Student: The target is a streptococcal bifunctional nicotinamide mononucleotide adenylyltransferase/ADP-ribose pyrophosphatase, possibly just one domain: MEIKKHFGVYGVCFENGKLLCIEKTRGPYQHRYDLPGGSQQLGEGLTKTLIREVLEETGYKLKGYANPRIYDVLVQEDGQDFAVHHIMAFYDIVLDFEHSQNSISQEVLDGSNDSANALWVNLEEITTENASPLVLKVKSELLGFPELDMTSYRNWKVK

The starting design is a 63-residue minibinder: VLTESEQNDRQMRAFLGVLEFYLGQAEDLARNGSSPRDRARFAWHAAWARATIEHLREILEAR

Where do they meet?

Tutor: Two binder helices lie against the target's strand residues K5, F7, R69 to D72, H85, I87, A89 and Y91. Nearby are helical L46 and E141 and loop residues Q40, N67, P68, P146 and L148. All structures and outcomes here are computed, and real binding may differ.

Student: Each trial edits the binder's best design so far, the incumbent. Is N8→F + W48→Q a gain, a loss or neutral?

Tutor: A large predicted loss, with no reliable pose. In the incumbent, first-helix N8 hydrogen-bonds to the target's K5 backbone, and second-helix W48 lies against its R69, Y71 and P146. Phenylalanine's side chain cannot hydrogen-bond and glutamine covers less surface, but their effects are inseparable here.

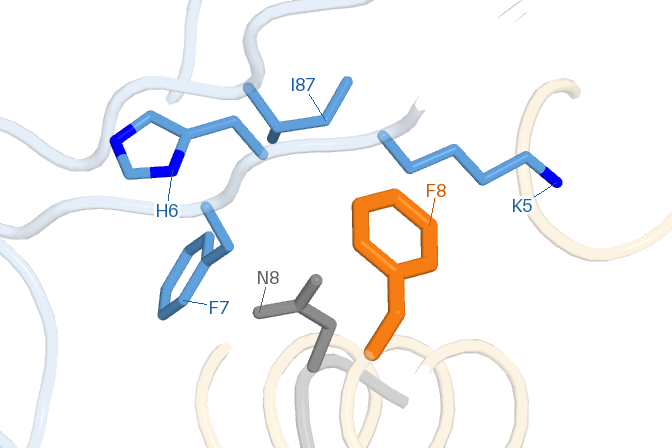
N8→F beside target K5, H6, F7 and I87, with the old side chain gray, the new orange and the target blue. Each close-up shows one of several predicted models, with close polar atoms joined by dashes; some don't hold up in repeat predictions, and the text doesn't count them.

Student: Does M12→R + F15→Y + W48→R make a stronger or weaker binder?

Tutor: Much weaker, by prediction, and its placement is uncertain. Binder M12 touches target F7 and I87, while F15 nestles among target F7, L46, P68, R69, I70, A89 and Y91. Adding charge and a hydroxyl to this largely greasy patch may be costly.

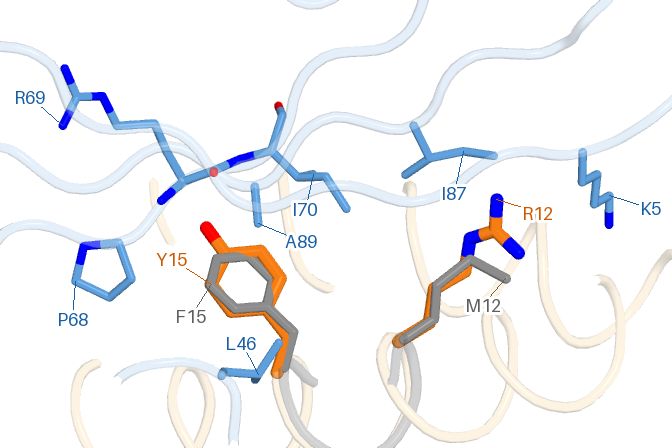
F15→Y + M12→R overlaid on the incumbent's pose, near target L46, I70 and I87.

Student: Should I expect E4→I + Q7→N to boost binding?

Tutor: No, expect a steep decline, with no convincing pose. Binder E4 only grazes target H6, and binder Q7 skims target Q40, Q41 and L42. Such faint contacts don't explain the result.

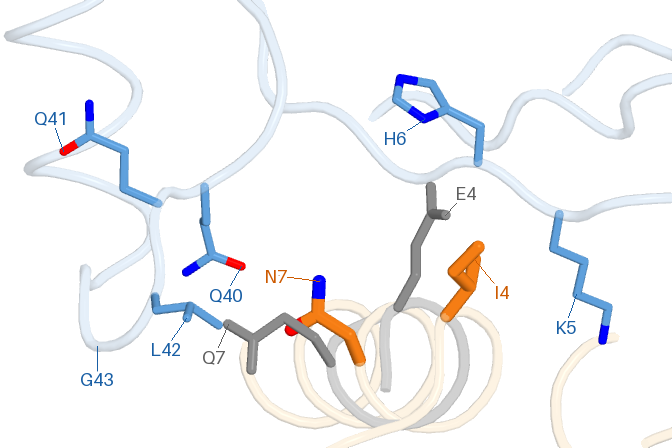
Q7→N + E4→I overlaid on the incumbent's pose, near target H6, Q40, Q41 and L42.

Student: Tighter or looser after E4→N + I59→R?

Tutor: Far looser in the model, which cannot settle on a pose. Second-helix I59 rests on target D72, H85 and I87, and its backbone hydrogen-bonds to target K5. Arginine might crowd that spot or repel K5, though E4 changes too.

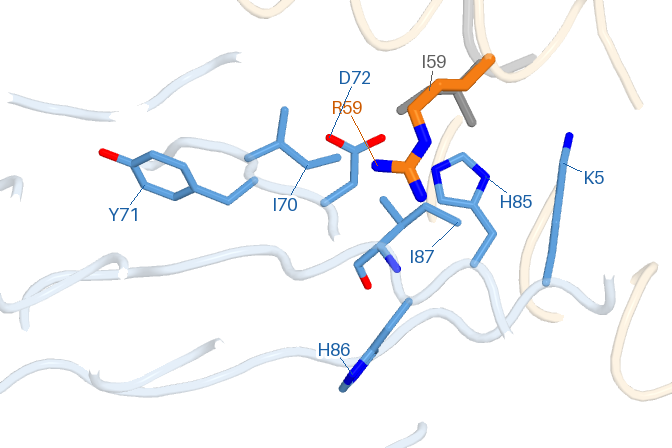
I59→R overlaid on the incumbent's pose, near target K5, D72, H85 and I87.

Student: Does V18→G + Y22→I improve on the incumbent?

Tutor: No, predicted binding falls sharply and the pose becomes unreliable. Both binder residues cover target P68, and Y22 also reaches target N67. Smaller replacements probably uncover the proline, and glycine can destabilize a helix.

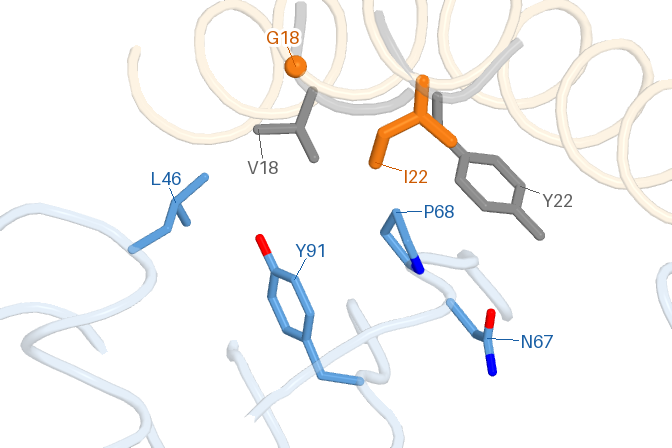
Y22→I + V18→G overlaid on the incumbent's pose, near target N67 and P68.

Student: How would you label V18→I + W48→Q + H55→R?

Tutor: A predicted gain, making this the incumbent. Binder H55 hydrogen-bonds to target D72 and touches L148; R55 instead forms a salt bridge with D72 and leans on I70. Binder I18 keeps the contact with target P68, Q48 gives up most of tryptophan's packing, and T52 gains a hydrogen bond to the target's I70 backbone. The charge pairing plausibly helps, although no edit is isolated.

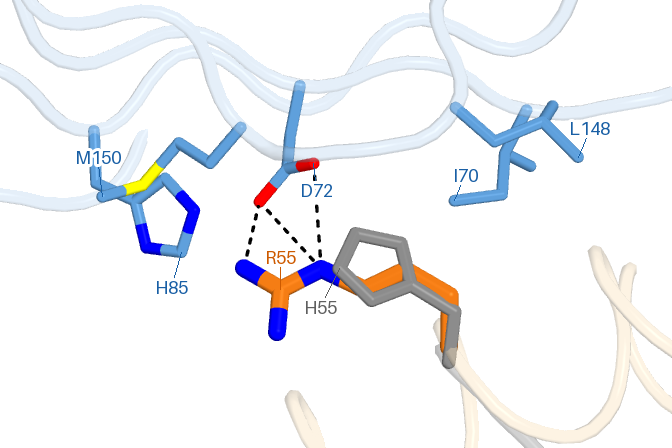
H55→R beside target I70, D72, H85 and L148.

Student: Stronger or weaker with Q11→H + F15→N + T52→V?

Tutor: Predicted to be far weaker, with no dependable pose. Binder Q11 hydrogen-bonds to target Q40, which histidine may not manage. Asparagine puts a small polar group in F15's hydrophobic pocket, and valine lacks T52's hydroxyl for bonding to the target backbone.

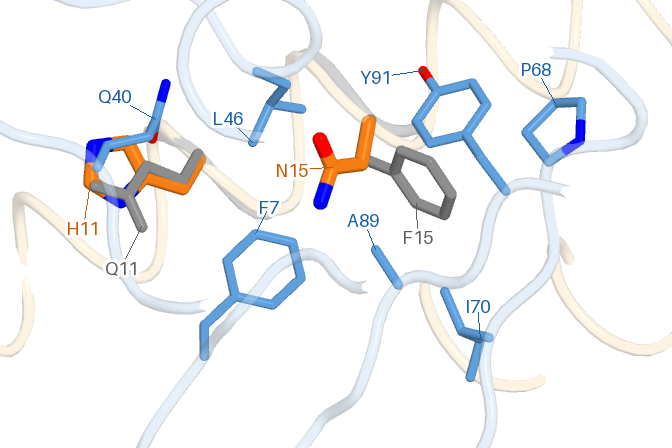
F15→N + Q11→H overlaid on the incumbent's pose, near target F7, Q40, L46 and I70.

Student: Is a boost likely from A14→R + Q48→R + R55→T?

Tutor: No, a decline is expected. Binder R48 gains a salt bridge with target E141 but sits against the target's likewise positive R69. T55 loses the bridge to target D72, and R14, like alanine, only brushes target L46. Repulsion and the lost bridge may outweigh the new pairing.

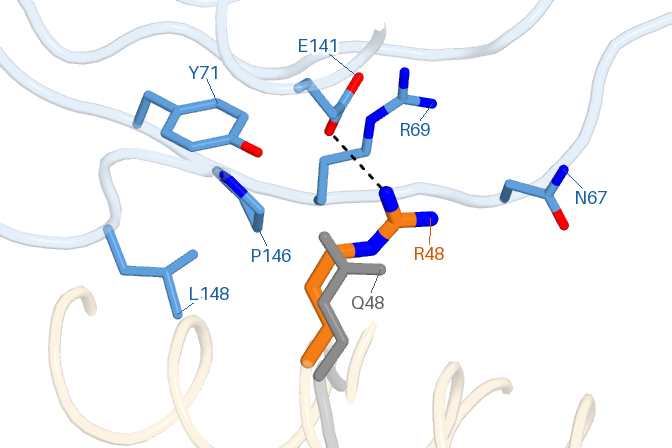
Q48→R beside target R69, Y71, E141 and P146.

Student: Does F15→L + A43→V + R55→S tighten or loosen binding?

Tutor: The prediction is much looser, without a clear pose. Leucine is hydrophobic but may underfill F15's pocket, and serine cannot replace R55's salt bridge to target D72. Binder A43 has no lasting target contact.

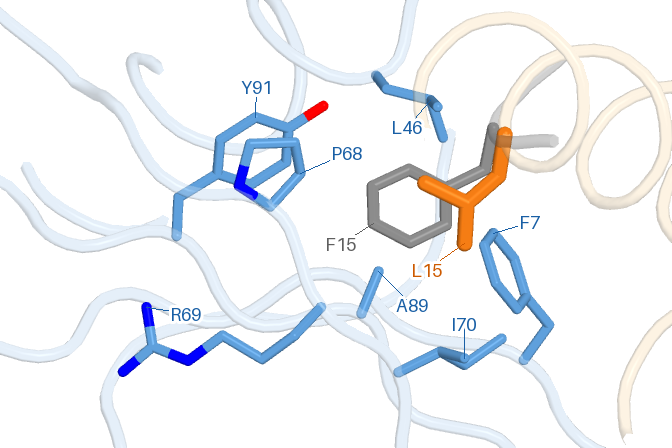
F15→L among target F7, L46, P68, I70 and Y91.

Student: Has binding improved with L19→F + R55→M + I59→F?

Tutor: No, modelled binding drops heavily, leaving the placement unresolved. Methionine removes the charge facing target D72. The phenylalanines may be too bulky where binder L19 meets target P68 and binder I59 meets target H85 and I87.

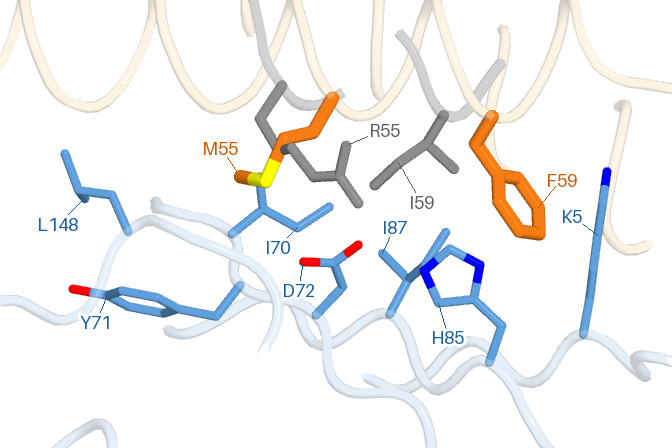
I59→F + R55→M beside target I70, D72, H85 and I87.

Student: Gain, loss or neutral for N8→F + Q11→N + A14→W?

Tutor: A large computed loss, with no trustworthy pose. Binder N8 now only skims target K5, H6 and F7, so it has little to lose. Asparagine at 11 may fall short of target Q40, and tryptophan at 14 may crowd target L46.

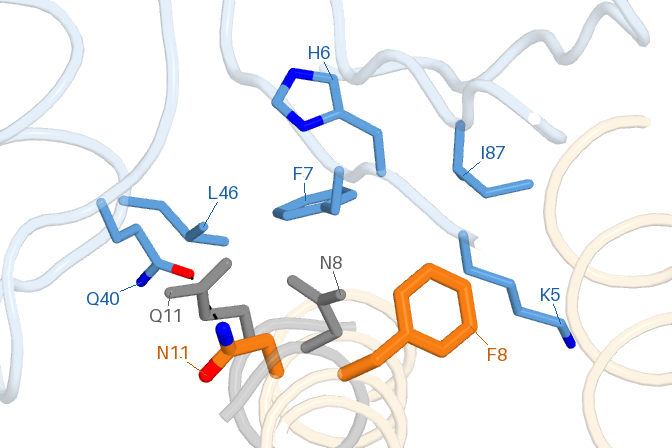
Q11→N + N8→F beside target K5, F7, Q40 and I87.

Student: Is N8→F + A62→E the stronger binder or the weaker?

Tutor: Much weaker in the prediction, which again finds no firm pose. Binder N8 touches the target lightly and second-helix A62 has no persistent contact, so the contacts leave this unexplained.

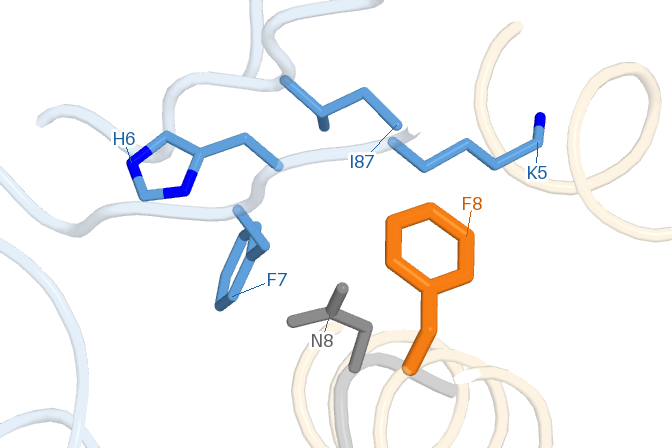
N8→F beside target K5, H6, F7 and I87.

Student: Should N8→Q + F15→M boost binding?

Tutor: No, expect a sharp decline and an uncertain pose. Flexible methionine may fill the pocket around target L46 and I70 less well than F15's flat ring, though the longer amide at binder position 8 could also contribute.

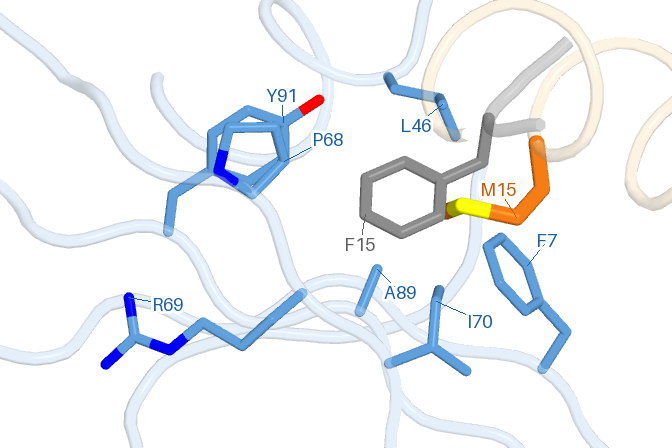
F15→M among target F7, L46, I70, A89 and Y91.

Student: Tighter or looser with F15→L + I53→V + R55→S?

Tutor: Far looser, as modelled, with no stable placement. Binder I53 makes no regular target contact. F15→L + R55→S has now fared badly with different partners, which points to the lost ring, the lost bridge to target D72, or both.

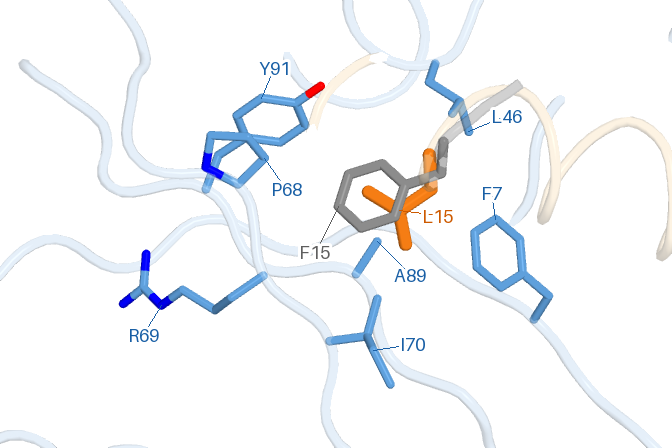
F15→L overlaid on the incumbent's pose, among target F7, L46, P68 and I70.

Student: Compared with the incumbent, does N8→F + T52→S improve binding?

Tutor: Yes, predicted binding improves greatly, and this becomes the incumbent. Binder F8 packs against target K5, F7 and I87, where asparagine hardly made contact. S52 keeps threonine's contact with target R69 and its hydrogen bond to the I70 backbone. Binder I18 now reaches target L46, W44 meets target P146, and H45 hydrogen-bonds to target N67, while I59 loses target D72 and I87.

Student: So which edit deserves the credit?

Tutor: Neither is isolated. F8 adds hydrophobic contact, yet every earlier variant carrying it fares badly, so its value seems to depend on context. Dropping threonine's methyl may let the helices settle differently.

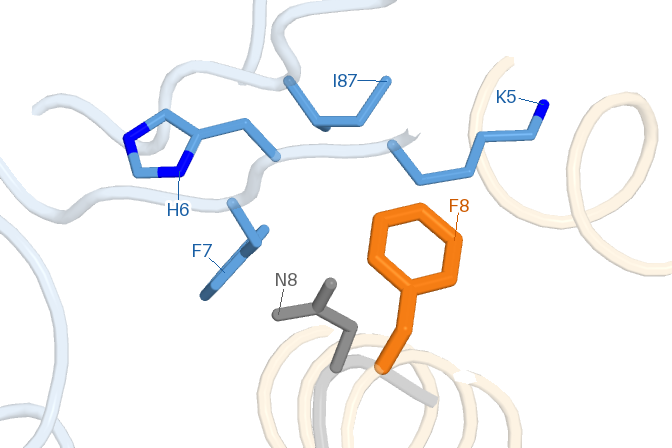
N8→F beside target K5, H6, F7 and I87.

Student: What label does Q48→M + A51→V + S52→Q get?

Tutor: A large predicted loss. Binder M48 trades the incumbent's hydrogen bond to target E141 for packing on P146 and L148, and V51 moves into fuller contact with L148. Binder Q52 touches target R69, I70 and L148 but loses the backbone hydrogen bond, and binder H45 and I18 leave target N67 and L46, respectively. Extra bulk apparently cannot replace well-placed polar contacts.

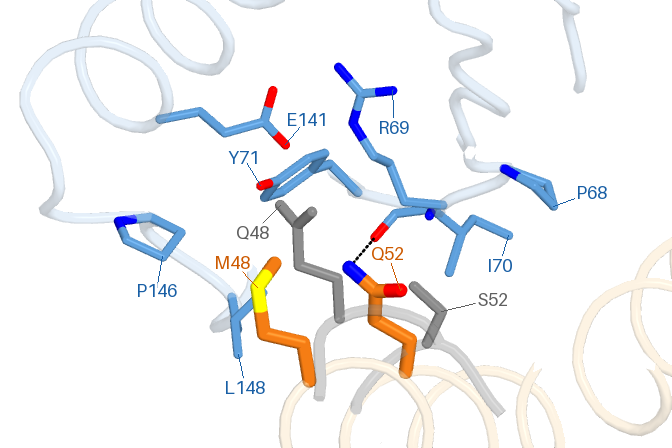
S52→Q + Q48→M beside target R69, I70, E141 and L148.

Student: Stronger or weaker after W44→Y + R55→L?

Tutor: Weaker, by prediction. Binder L55 still touches target I70 and D72 but cannot form the salt bridge, and the smaller Y44 only grazes target P146. Binder H45 also loses its hydrogen bond to target N67. Added packing by binder S52 and I59 seems not to compensate.

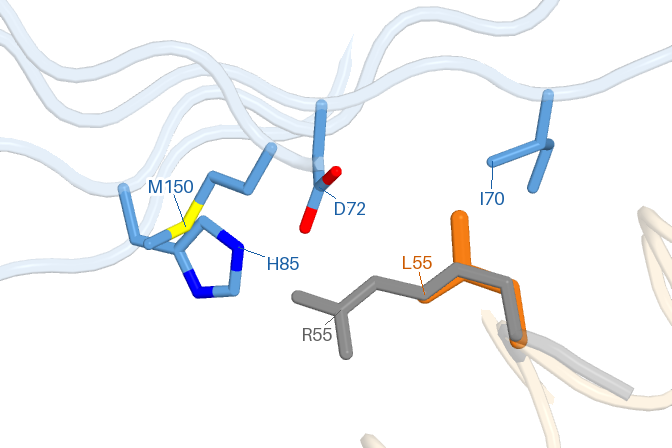
R55→L beside target I70, D72, H85 and M150.

Student: Should I expect a boost from Q11→L + Y22→I?

Tutor: No, expect a large decline. Binder L11 adds contact with target L46 but cannot hydrogen-bond to Q40, and I22 keeps target P68 but loses N67. Binder F15 slips off target F7 and R69, and I18 off L46, suggesting that these flanking residues help seat the first helix.

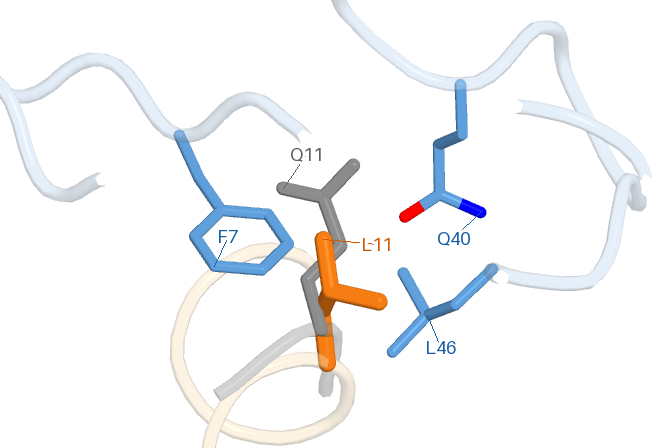
Q11→L beside target F7, Q40 and L46.

Student: Does F15→Y + L56→R bind tighter or looser?

Tutor: Far looser in the model, with no credible pose. Binder F15 and L56 both lie against target I70, so the edits probably push a hydroxyl and a charge into a nonpolar area.

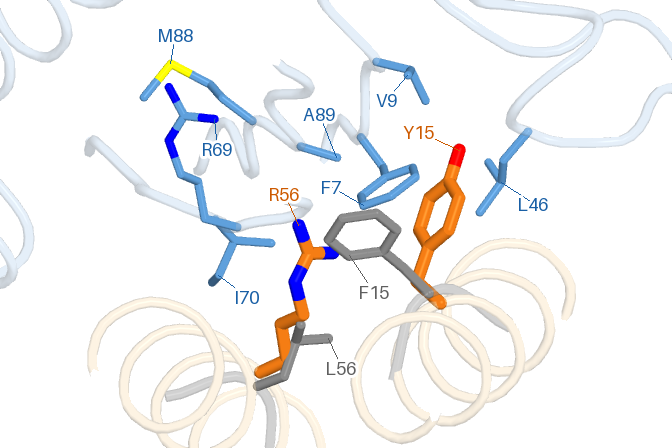
F15→Y + L56→R overlaid on the incumbent's pose, near target F7, L46, I70 and A89.

Student: Which design is best overall?

Tutor: The one carrying N8→F + V18→I + W48→Q + T52→S + H55→R. It has a confidently modelled interface and is predicted to bind far better than the start: VLTESEQFDRQMRAFLGILEFYLGQAEDLARNGSSPRDRARFAWHAAQARASIERLREILEAR

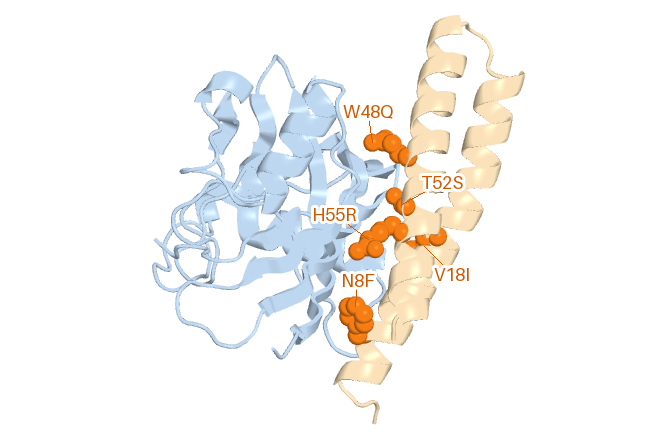
The final complex, with the target pale blue, the binder pale orange and side chains differing from the start as orange spheres.

Student: What does this target want from a binder?

Tutor: The predictions favor a hydrophobic core centred on binder F15; every variant replacing it fares badly, though always alongside other edits. Around it, binder F8 and M12 cover target F7 and I87, I18, L19 and Y22 cover target P68, L56 meets target I70, and W44 meets target P146.

They also favor specific polar partners: binder Q11 for target Q40, H45 for N67, Q48 for E141, a small hydroxyl side chain at 52 for the I70 backbone, and arginine at 55 for D72. They argue against shrinking or polarizing the core, placing positive charge beside target R69, and exchanging those hydrogen bonds or the salt bridge for extra nonpolar bulk.